The target is a bacterial enzyme, 2-amino-thiazoline-4-carboxylic acid hydrolase. The binding site is a mostly helical surface that mixes aliphatic side chains with polar and charged ones.

Target sequence: MDSTDVKNIPLFDEIKIQTKVILPILNALRAELGKEKADTLICNALRPHVRDVYHQIGERKSGTPHEKWEQVWDEVRPRIGENVERDFIKNDSNGREYNVKRCRFAEYFKELNEPELGTILMCDFDYYIAEIGDPIVELTRTQTIMEGADHCDFCYRFNKG

The starting design, a 63-residue minibinder with two helices: HKDKKKESREEFIKRLIKIIIEIAKEFAKKHGFDSPHVEAFLWILIQILKELAKEFDEDDKDD

Predicted complex (target, then binder):
């Protein structure tokens, strides 16, 4: 089991497999506990795991927090590929701003009528990766396609700090 | 009634185990047991089961 296979797996393939495992279990939990308790249980189970996955990538990187943040994205971004399309507004030493108007992950979870699960498995990791760059890298994102907006509004500020 | 709650919980656990077994069979057919996805699959299941155990323990204390 060479870890290079895990590094190179398209993220969308991994997310689909995870969802195909999670969703039948989540639906059984919903039937037994009610939607609110079941969804809270899944959120509590999965959020620490997703956070840990990306924080462990950061632990393998070297340098300042900003340099680590860049290296984590250098590893993760190829696994996302063209499933997320970015329209850059600003990309300089002070910040990085872009909109995402097409996200195939969001299309997938919306088709399943599970955008909340999609937020847990996908959208939240942008903030977990930003934590690796703390306090230099600060992310503000006020809306997502997953939640029903027409675009995701990524705004990174690189503090001099 | 605590006895009805315990029996219902046991029935649900049995049903959940059956669902997990069927998912594992389908997973093995499509990806094999040497797939790098197996470790992620098992880790996710363990976290869900840990949280379920906490939920049942909290319910017992409230009774």
């Amino acid at each position: 089991m060479d870890s290079t296979d895990v590094k190179n797996i398209p993220l969308f393939d991994e997310i689909k497999i995870q969802t195909k495992v999670i969703l039948p279990i989540l639906n059984a939990l919903r039937a037994e506990l009610g939607k609110e308790k079941a969804d809270t249980l899944i959120c509590n189970a999965l959020r620490p795991h997703v956070r840990d996955v990306y924080h462990q990538i950061g632990e393998r990187k070297s340098g300042t927090p900003h340099e680590k943040w860049e290296q984590v994205w250098d590893e993760v971004r190829p696994r996302i590929g063209e499933n997320v399309e970015r329209d850059f507004i600003k990309n300089d030493s002070n910040g990085r701003e872009y909109n995402v108007k097409r996200c195939r992950f969001a299309e997938y979870f919306k088709e399943l009528n599970e955008p909340e699960l999609g937020t847990i498995l996908m959208c939240d990791f942008d903030y977990y990766i930003a934590e690796i760059g703390d306090p230099i890298v600060e992310l503000t994102r006020t809306q997502t396609i997953m939640e029903g907006a027409d675009h995701c509004d990524f705004c990174y500020r690189f503090n001099k700090g | 009634h605590k006895d009805k709650k315990k029996e219902s919980r046991e029935e649900f656990i049995k049903r959940l185990i059956k669902i997990i077994i069927e998912i594992a069979k389908e997973f093995a057919k499509k990806h094999g047991f040497d797939s790098p996805h197996v470790e992620a699959f098992l880790w996710i299941l363990i976290q869900i089961l840990k949280e379920l155990a906490k939920e049942f323990d909290e319910d017992d204390k409230d009774d």

All structures and outcomes here were computed, so they are plausible predictions that no experiment has checked. Each step mutated the running best, initially the starting design, and only improvements were carried forward.

## Step 1: F12V/E51G

Binder F12 lay against target A28, L29 and E32, and binder E51 against target L41, N44 and A45. With F12V/E51G, predicted affinity fell. No reliable pose emerged. Both mutations removed packing surface, and glycine may also have loosened the second helix.

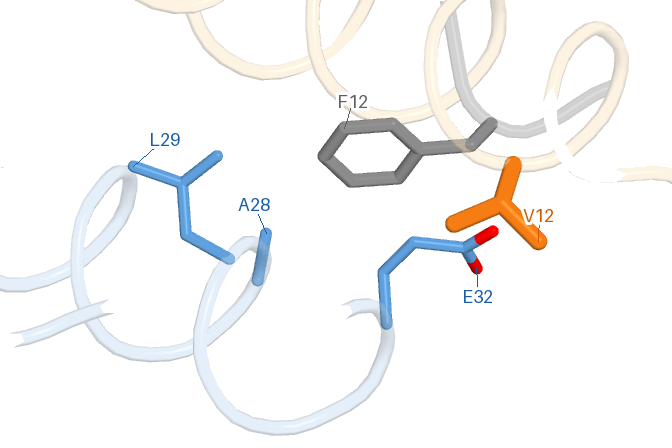
F12V overlaid on the earlier pose near target A28, L29 and E32, with the old side chain gray, the new one orange and target residues blue. Throughout, dashed lines are the polar contacts of just the one model drawn; the discussion ignores those that don't recur across predictions.

## Step 2: I23F/E55L

I23F/E55L altered an isoleucine touching target V21, P24 and I25 and a glutamate paired with target K37. The variant scored below the running best, and its placement was uncertain. Crowding by the ring or loss of the salt bridge could be responsible.

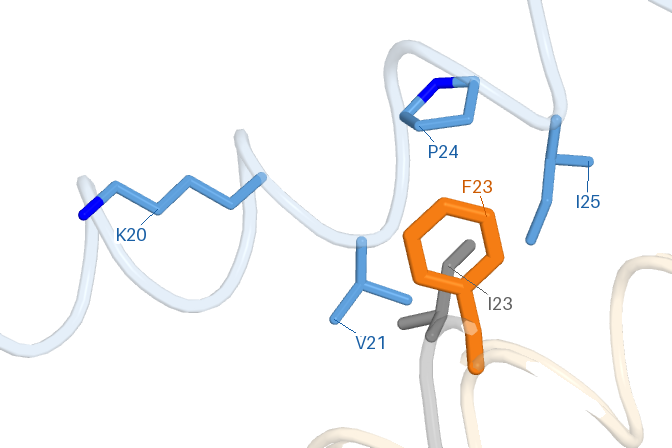
I23F beside target K20, V21, P24 and I25.

## Step 3: L16R

Binder L16, in the first helix, rested on target I25. L16R made the design far less likely to bind, by the model, and left no dependable pose. This nonpolar contact probably could not accommodate a long, charged side chain.

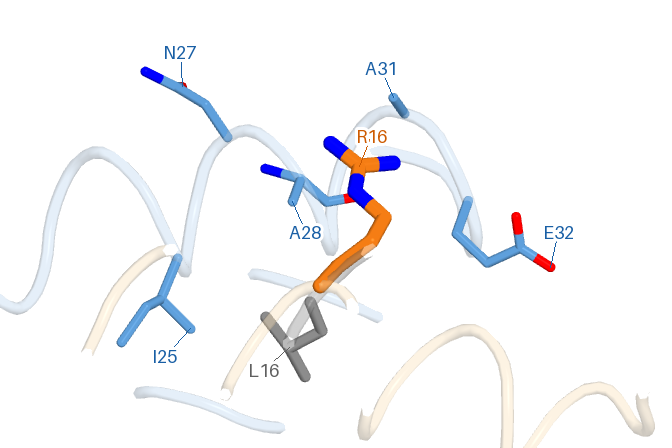
L16R overlaid on the earlier pose near target I25, A28 and E32.

## Step 4: I44Q/L45F

In the binder's second helix, I44 met target Q18 and I22, while L45 only grazed target V21 and I25. I44Q/L45F lowered predicted affinity. The model could not settle on a pose, perhaps because of the added polarity or the added bulk.

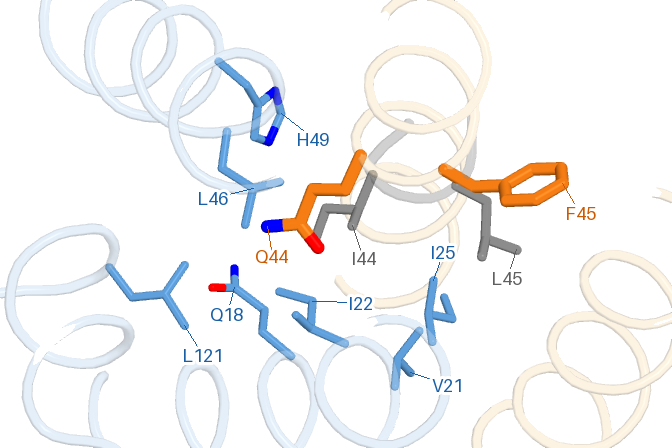
I44Q/L45F among target Q18, V21, I22 and I25.

## Step 5: F12M/F33Y/Q47V

Binder F12 touched target A28, L29 and E32, binder F33 sat in a loop without a steady partner, and binder Q47 touched target A45. F12M/F33Y/Q47V scored above the starting design and became the running best.

The pose shifted, placing M12 on target L33 while V47 stayed on target A45. Binder L16 gained target L29 and E32, and binder I20 gained target I25. Some packing was lost, but binder K30 also left the like-charged target K20. Better seating of the first helix may explain the gain, though no single mutation can be credited.

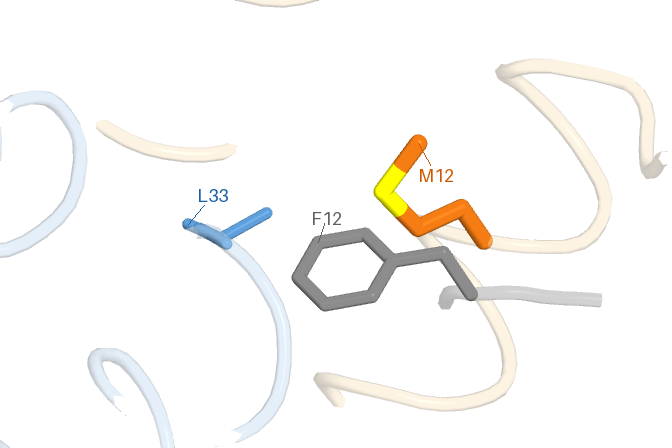
F12M near target L33, with the old binder overlaid on the new pose.

## Step 6: L16M/I44L

Binder L16 now nestled against target L29, E32 and L33, and binder I44 against target Q18, V21 and I22. Predicted affinity fell sharply with L16M/I44L, and no trustworthy pose remained. Both replacements were hydrophobic, suggesting that shape mattered at one or both positions.

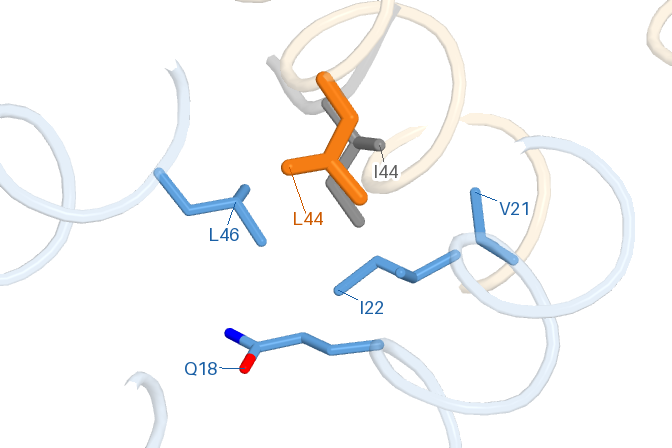
I44L beside target Q18, V21, I22 and L46.

## Step 7: W43N/I44M/E51Q

W43N/I44M/E51Q changed the tryptophan covering target Q18, L46 and H49, the isoleucine on target Q18, V21 and I22, and the glutamate along target L41, N44 and A45. It scored below the running best. In a shifted pose, M44 still packed and Q51 kept the same partners, but N43 had no steady contact. Losing the broad indole ring is a plausible cause.

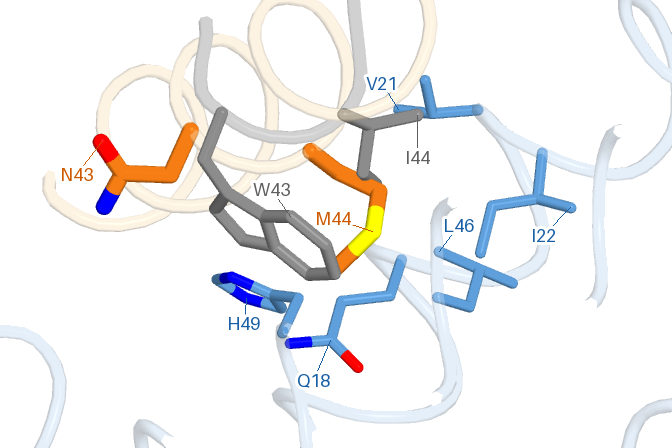
W43N/I44M near target Q18, I22, L46 and H49.

## Step 8: I44V

I44V shortened the side chain facing target Q18, V21 and I22. Predicted affinity was essentially unchanged, and I44 stayed. Valine lost target Q18 but held V21 and I22, so a smaller beta-branched residue apparently sufficed.

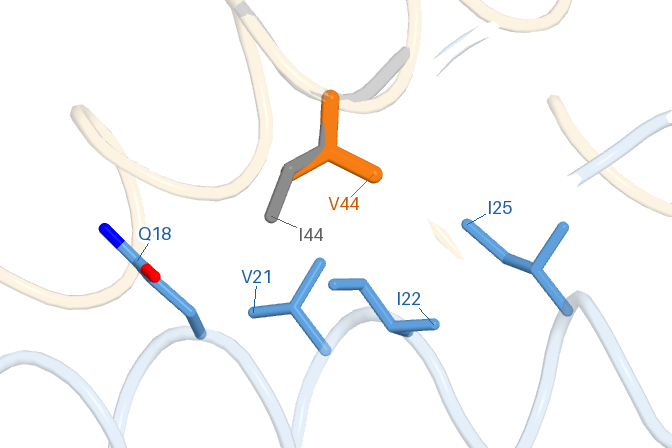
I44V beside target Q18, V21, I22 and I25.

## Step 9: K4R/R15M/A40R

Binder K4 brushed target E32, binder R15 formed a salt bridge with it, and binder A40 touched target Q18. By the model, K4R/R15M/A40R was far less likely to bind. Its pose was unresolved, but the missing charge pair or an arginine crowded into the interface could explain the drop.

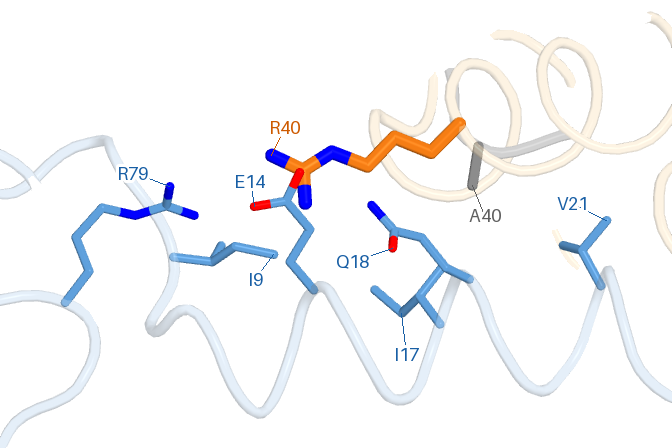
A40R overlaid on the earlier pose near target E14, I17 and Q18.

## Step 10: L16S/F27L/F56Y

Binder L16 contacted target L29, E32 and L33, binder F27 met target V21, and binder F56 had no regular partner. L16S/F27L/F56Y scored far below the running best. L27 kept target V21 and Y56 remained free, but S16 lost its contacts. As in step 3, removing the leucine's nonpolar packing was the likely cost.

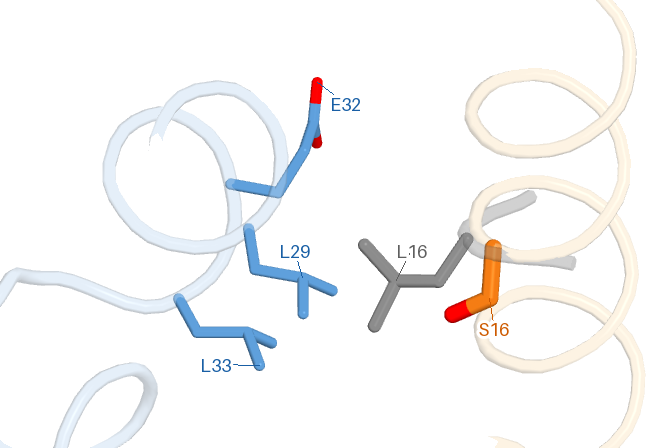
L16S opposite target L29, E32 and L33.

## Step 11: H37E

Binder H37 leaned on target I17. With H37E, predicted affinity rose, giving a new running best. The glutamate formed a salt bridge with target K20, while binder F27, P36 and F41 gained target P24, I17 and I25, respectively. Complementary charge probably helped the neighboring nonpolar surfaces settle together.

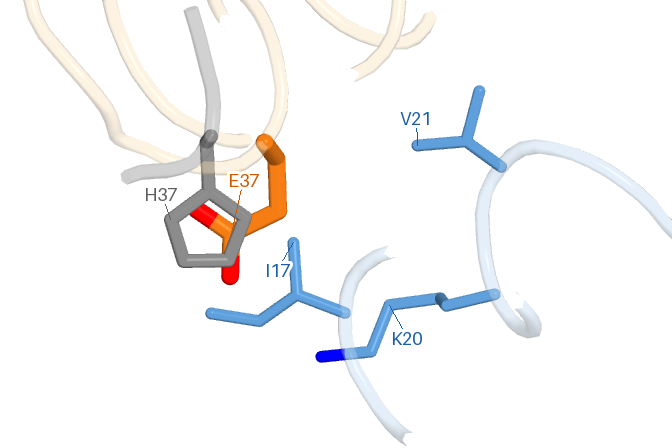
H37E beside target I17, K20 and V21.

## Step 12: F27V/P36I/E39Y

Binder F27 spanned target K20, V21 and P24, binder P36 touched target I17, and binder E39 skimmed target M1 and K7. F27V/P36I/E39Y brought a large fall in predicted affinity. I36 retained target I17, but neither V27 nor Y39 made lasting contact. Valine was probably too short to replace the ring.

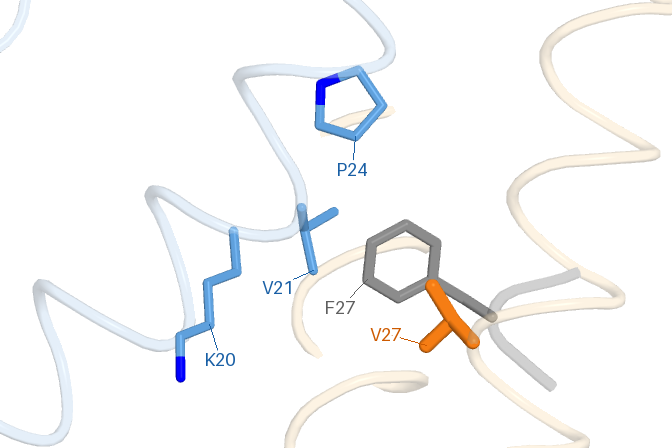
F27V opposite target K20, V21 and P24.

## Step 13: I20A/E37R

I20A/E37R replaced an isoleucine on target I25 and the glutamate paired with target K20. The design became much less likely to bind, by the model, and could not be placed reliably. Alanine may have left a gap, and arginine may have repelled the lysine.

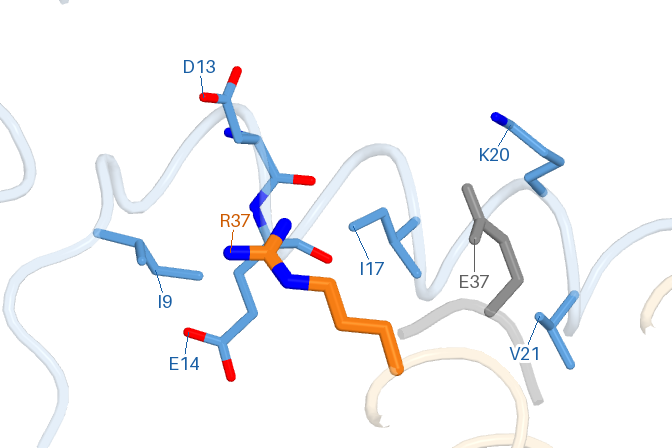
E37R overlaid on the earlier pose near target E14, I17 and K20.

## Step 14: H31F/F41P/L52F

Binder H31 grazed target K20, binder F41 covered target V21 and I25, and binder L52 met target L41. H31F/F41P/L52F scored far below the running best, with no convincing pose. Proline within the second helix is a natural suspect because it interrupts backbone hydrogen bonding, but it was not tested alone.

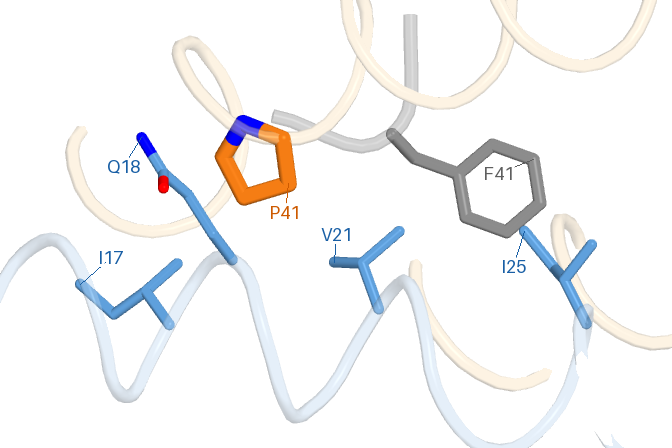
F41P near target I17, V21 and I25.

## Step 15: F27V/W43E

F27V/W43E replaced two aromatics, one on target K20, V21 and P24, the other on target Q18, L46 and H49. Predicted affinity fell steeply. V27 scarcely reached target V21 and E43 kept only target H49, again suggesting that broad side chains suited these patches.

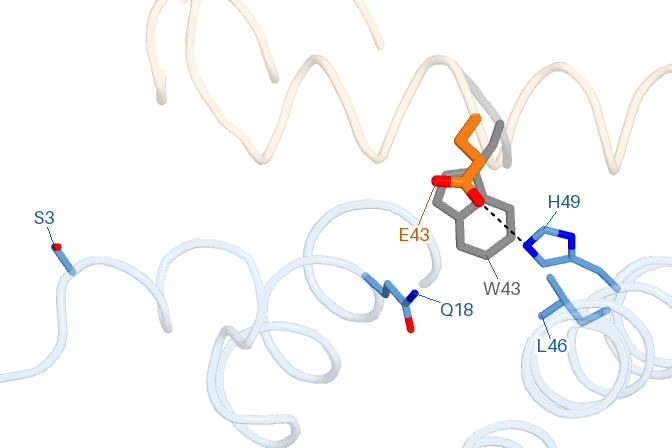
W43E beside target Q18, L46 and H49.

## Step 16: E7R/F41V

Binder E7 had no steady partner, while binder F41 lay on target V21 and I25. E7R/F41V scored about level with the running best and was not kept. R7 stayed free and V41 met target I17 and V21. Binder I44 regained target Q18 as binder F27 lost target K20 and P24, so gains and losses may have cancelled.

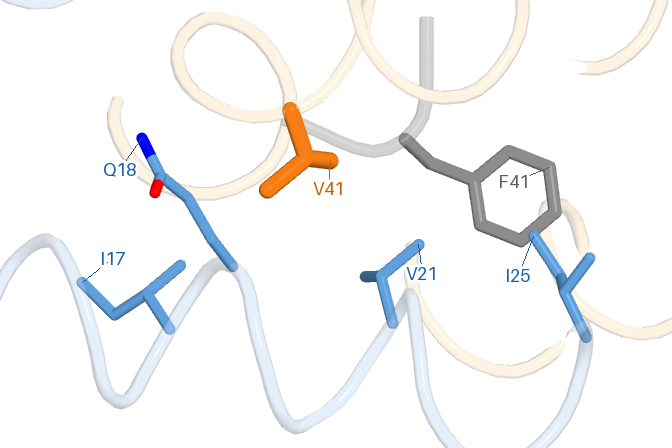
F41V near target I17, V21 and I25.

## Step 17: R9K/F27D/V47N

Binder R9 made no consistent contact, binder F27 covered target K20, V21 and P24, and binder V47 touched target A45 and H49. The model rated R9K/F27D/V47N less likely to bind. K9 stayed free, D27 only brushed target V21, and N47 kept just target A45. The polar replacements probably gave up useful packing.

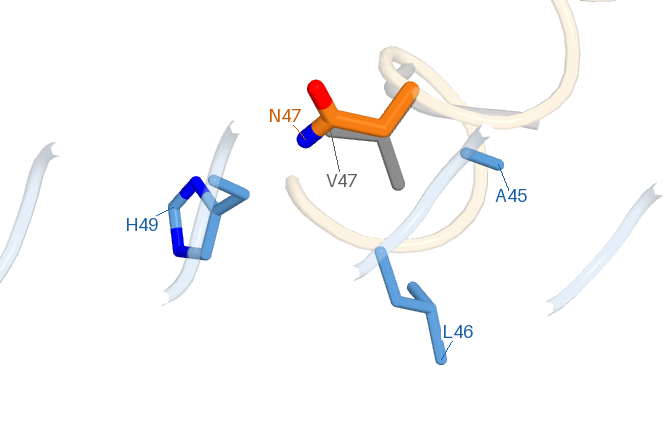
V47N beside target A45, L46 and H49.

## Step 18: A40I/F41T

Binder A40 hardly reached target I17 and V21, while binder F41 rested on target V21 and I25. With A40I/F41T, predicted affinity rose greatly, and the variant became the running best.

I40 reached target V6, E14, I17 and Q18, and T41 kept target V21. Nearby packing rearranged, with binder F27 trading target P24 for I17. Isoleucine likely filled space that alanine had left empty, although its smaller neighbor may also have helped.

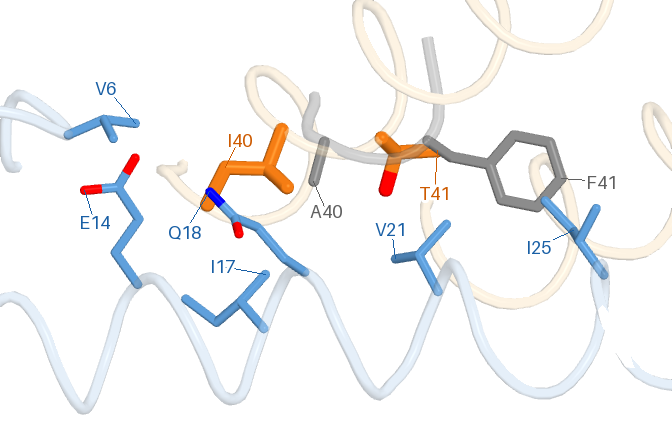
A40I/F41T among target V6, E14, I17, Q18 and V21.

## What the predictions favor

The best design carried F12M/F33Y/H37E/A40I/F41T/Q47V and scored far above the start.

Final sequence: HKDKKKESREEMIKRLIKIIIEIAKEFAKKHGYDSPEVEITLWILIVILKELAKEFDEDDKDD

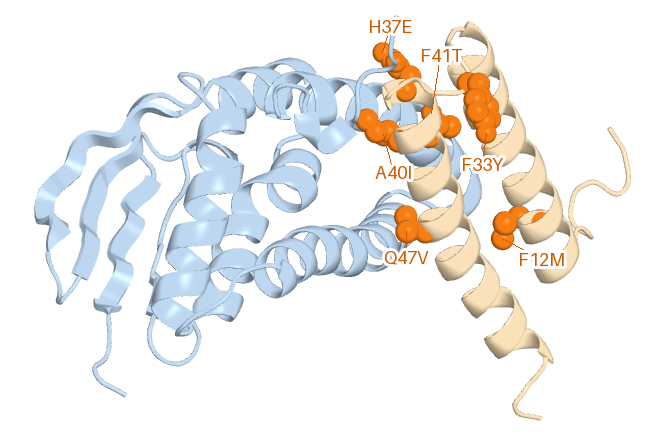
The final complex, with the target pale blue, the binder pale orange and side chains that differ from the start as orange spheres.

The predictions favor a hydrophobic face spanning both binder helices. On the first, that means leucine at 16 against target L29 and L33, isoleucines at 20 and 23 over target I25, and an aromatic at 27 by target V21. On the second, it means isoleucine at 40 by target V6 and I17, tryptophan at 43 over target L46 and H49, and isoleucine or valine at 44 on target V21 and I22. Binder position 41 did not need a ring.

Among charged residues, the best design kept binder R15 paired with target E32. Glutamate was favored at binder position 37, although the final model showed it against target I17 without its earlier salt bridge.

The predictions argue against charged or polar residues at binder position 16 and against shrinking the aromatics at 27 and 43. More tentatively, since these came only in combinations with no reliable pose, they discourage arginine at 37 or 40 and proline at 41.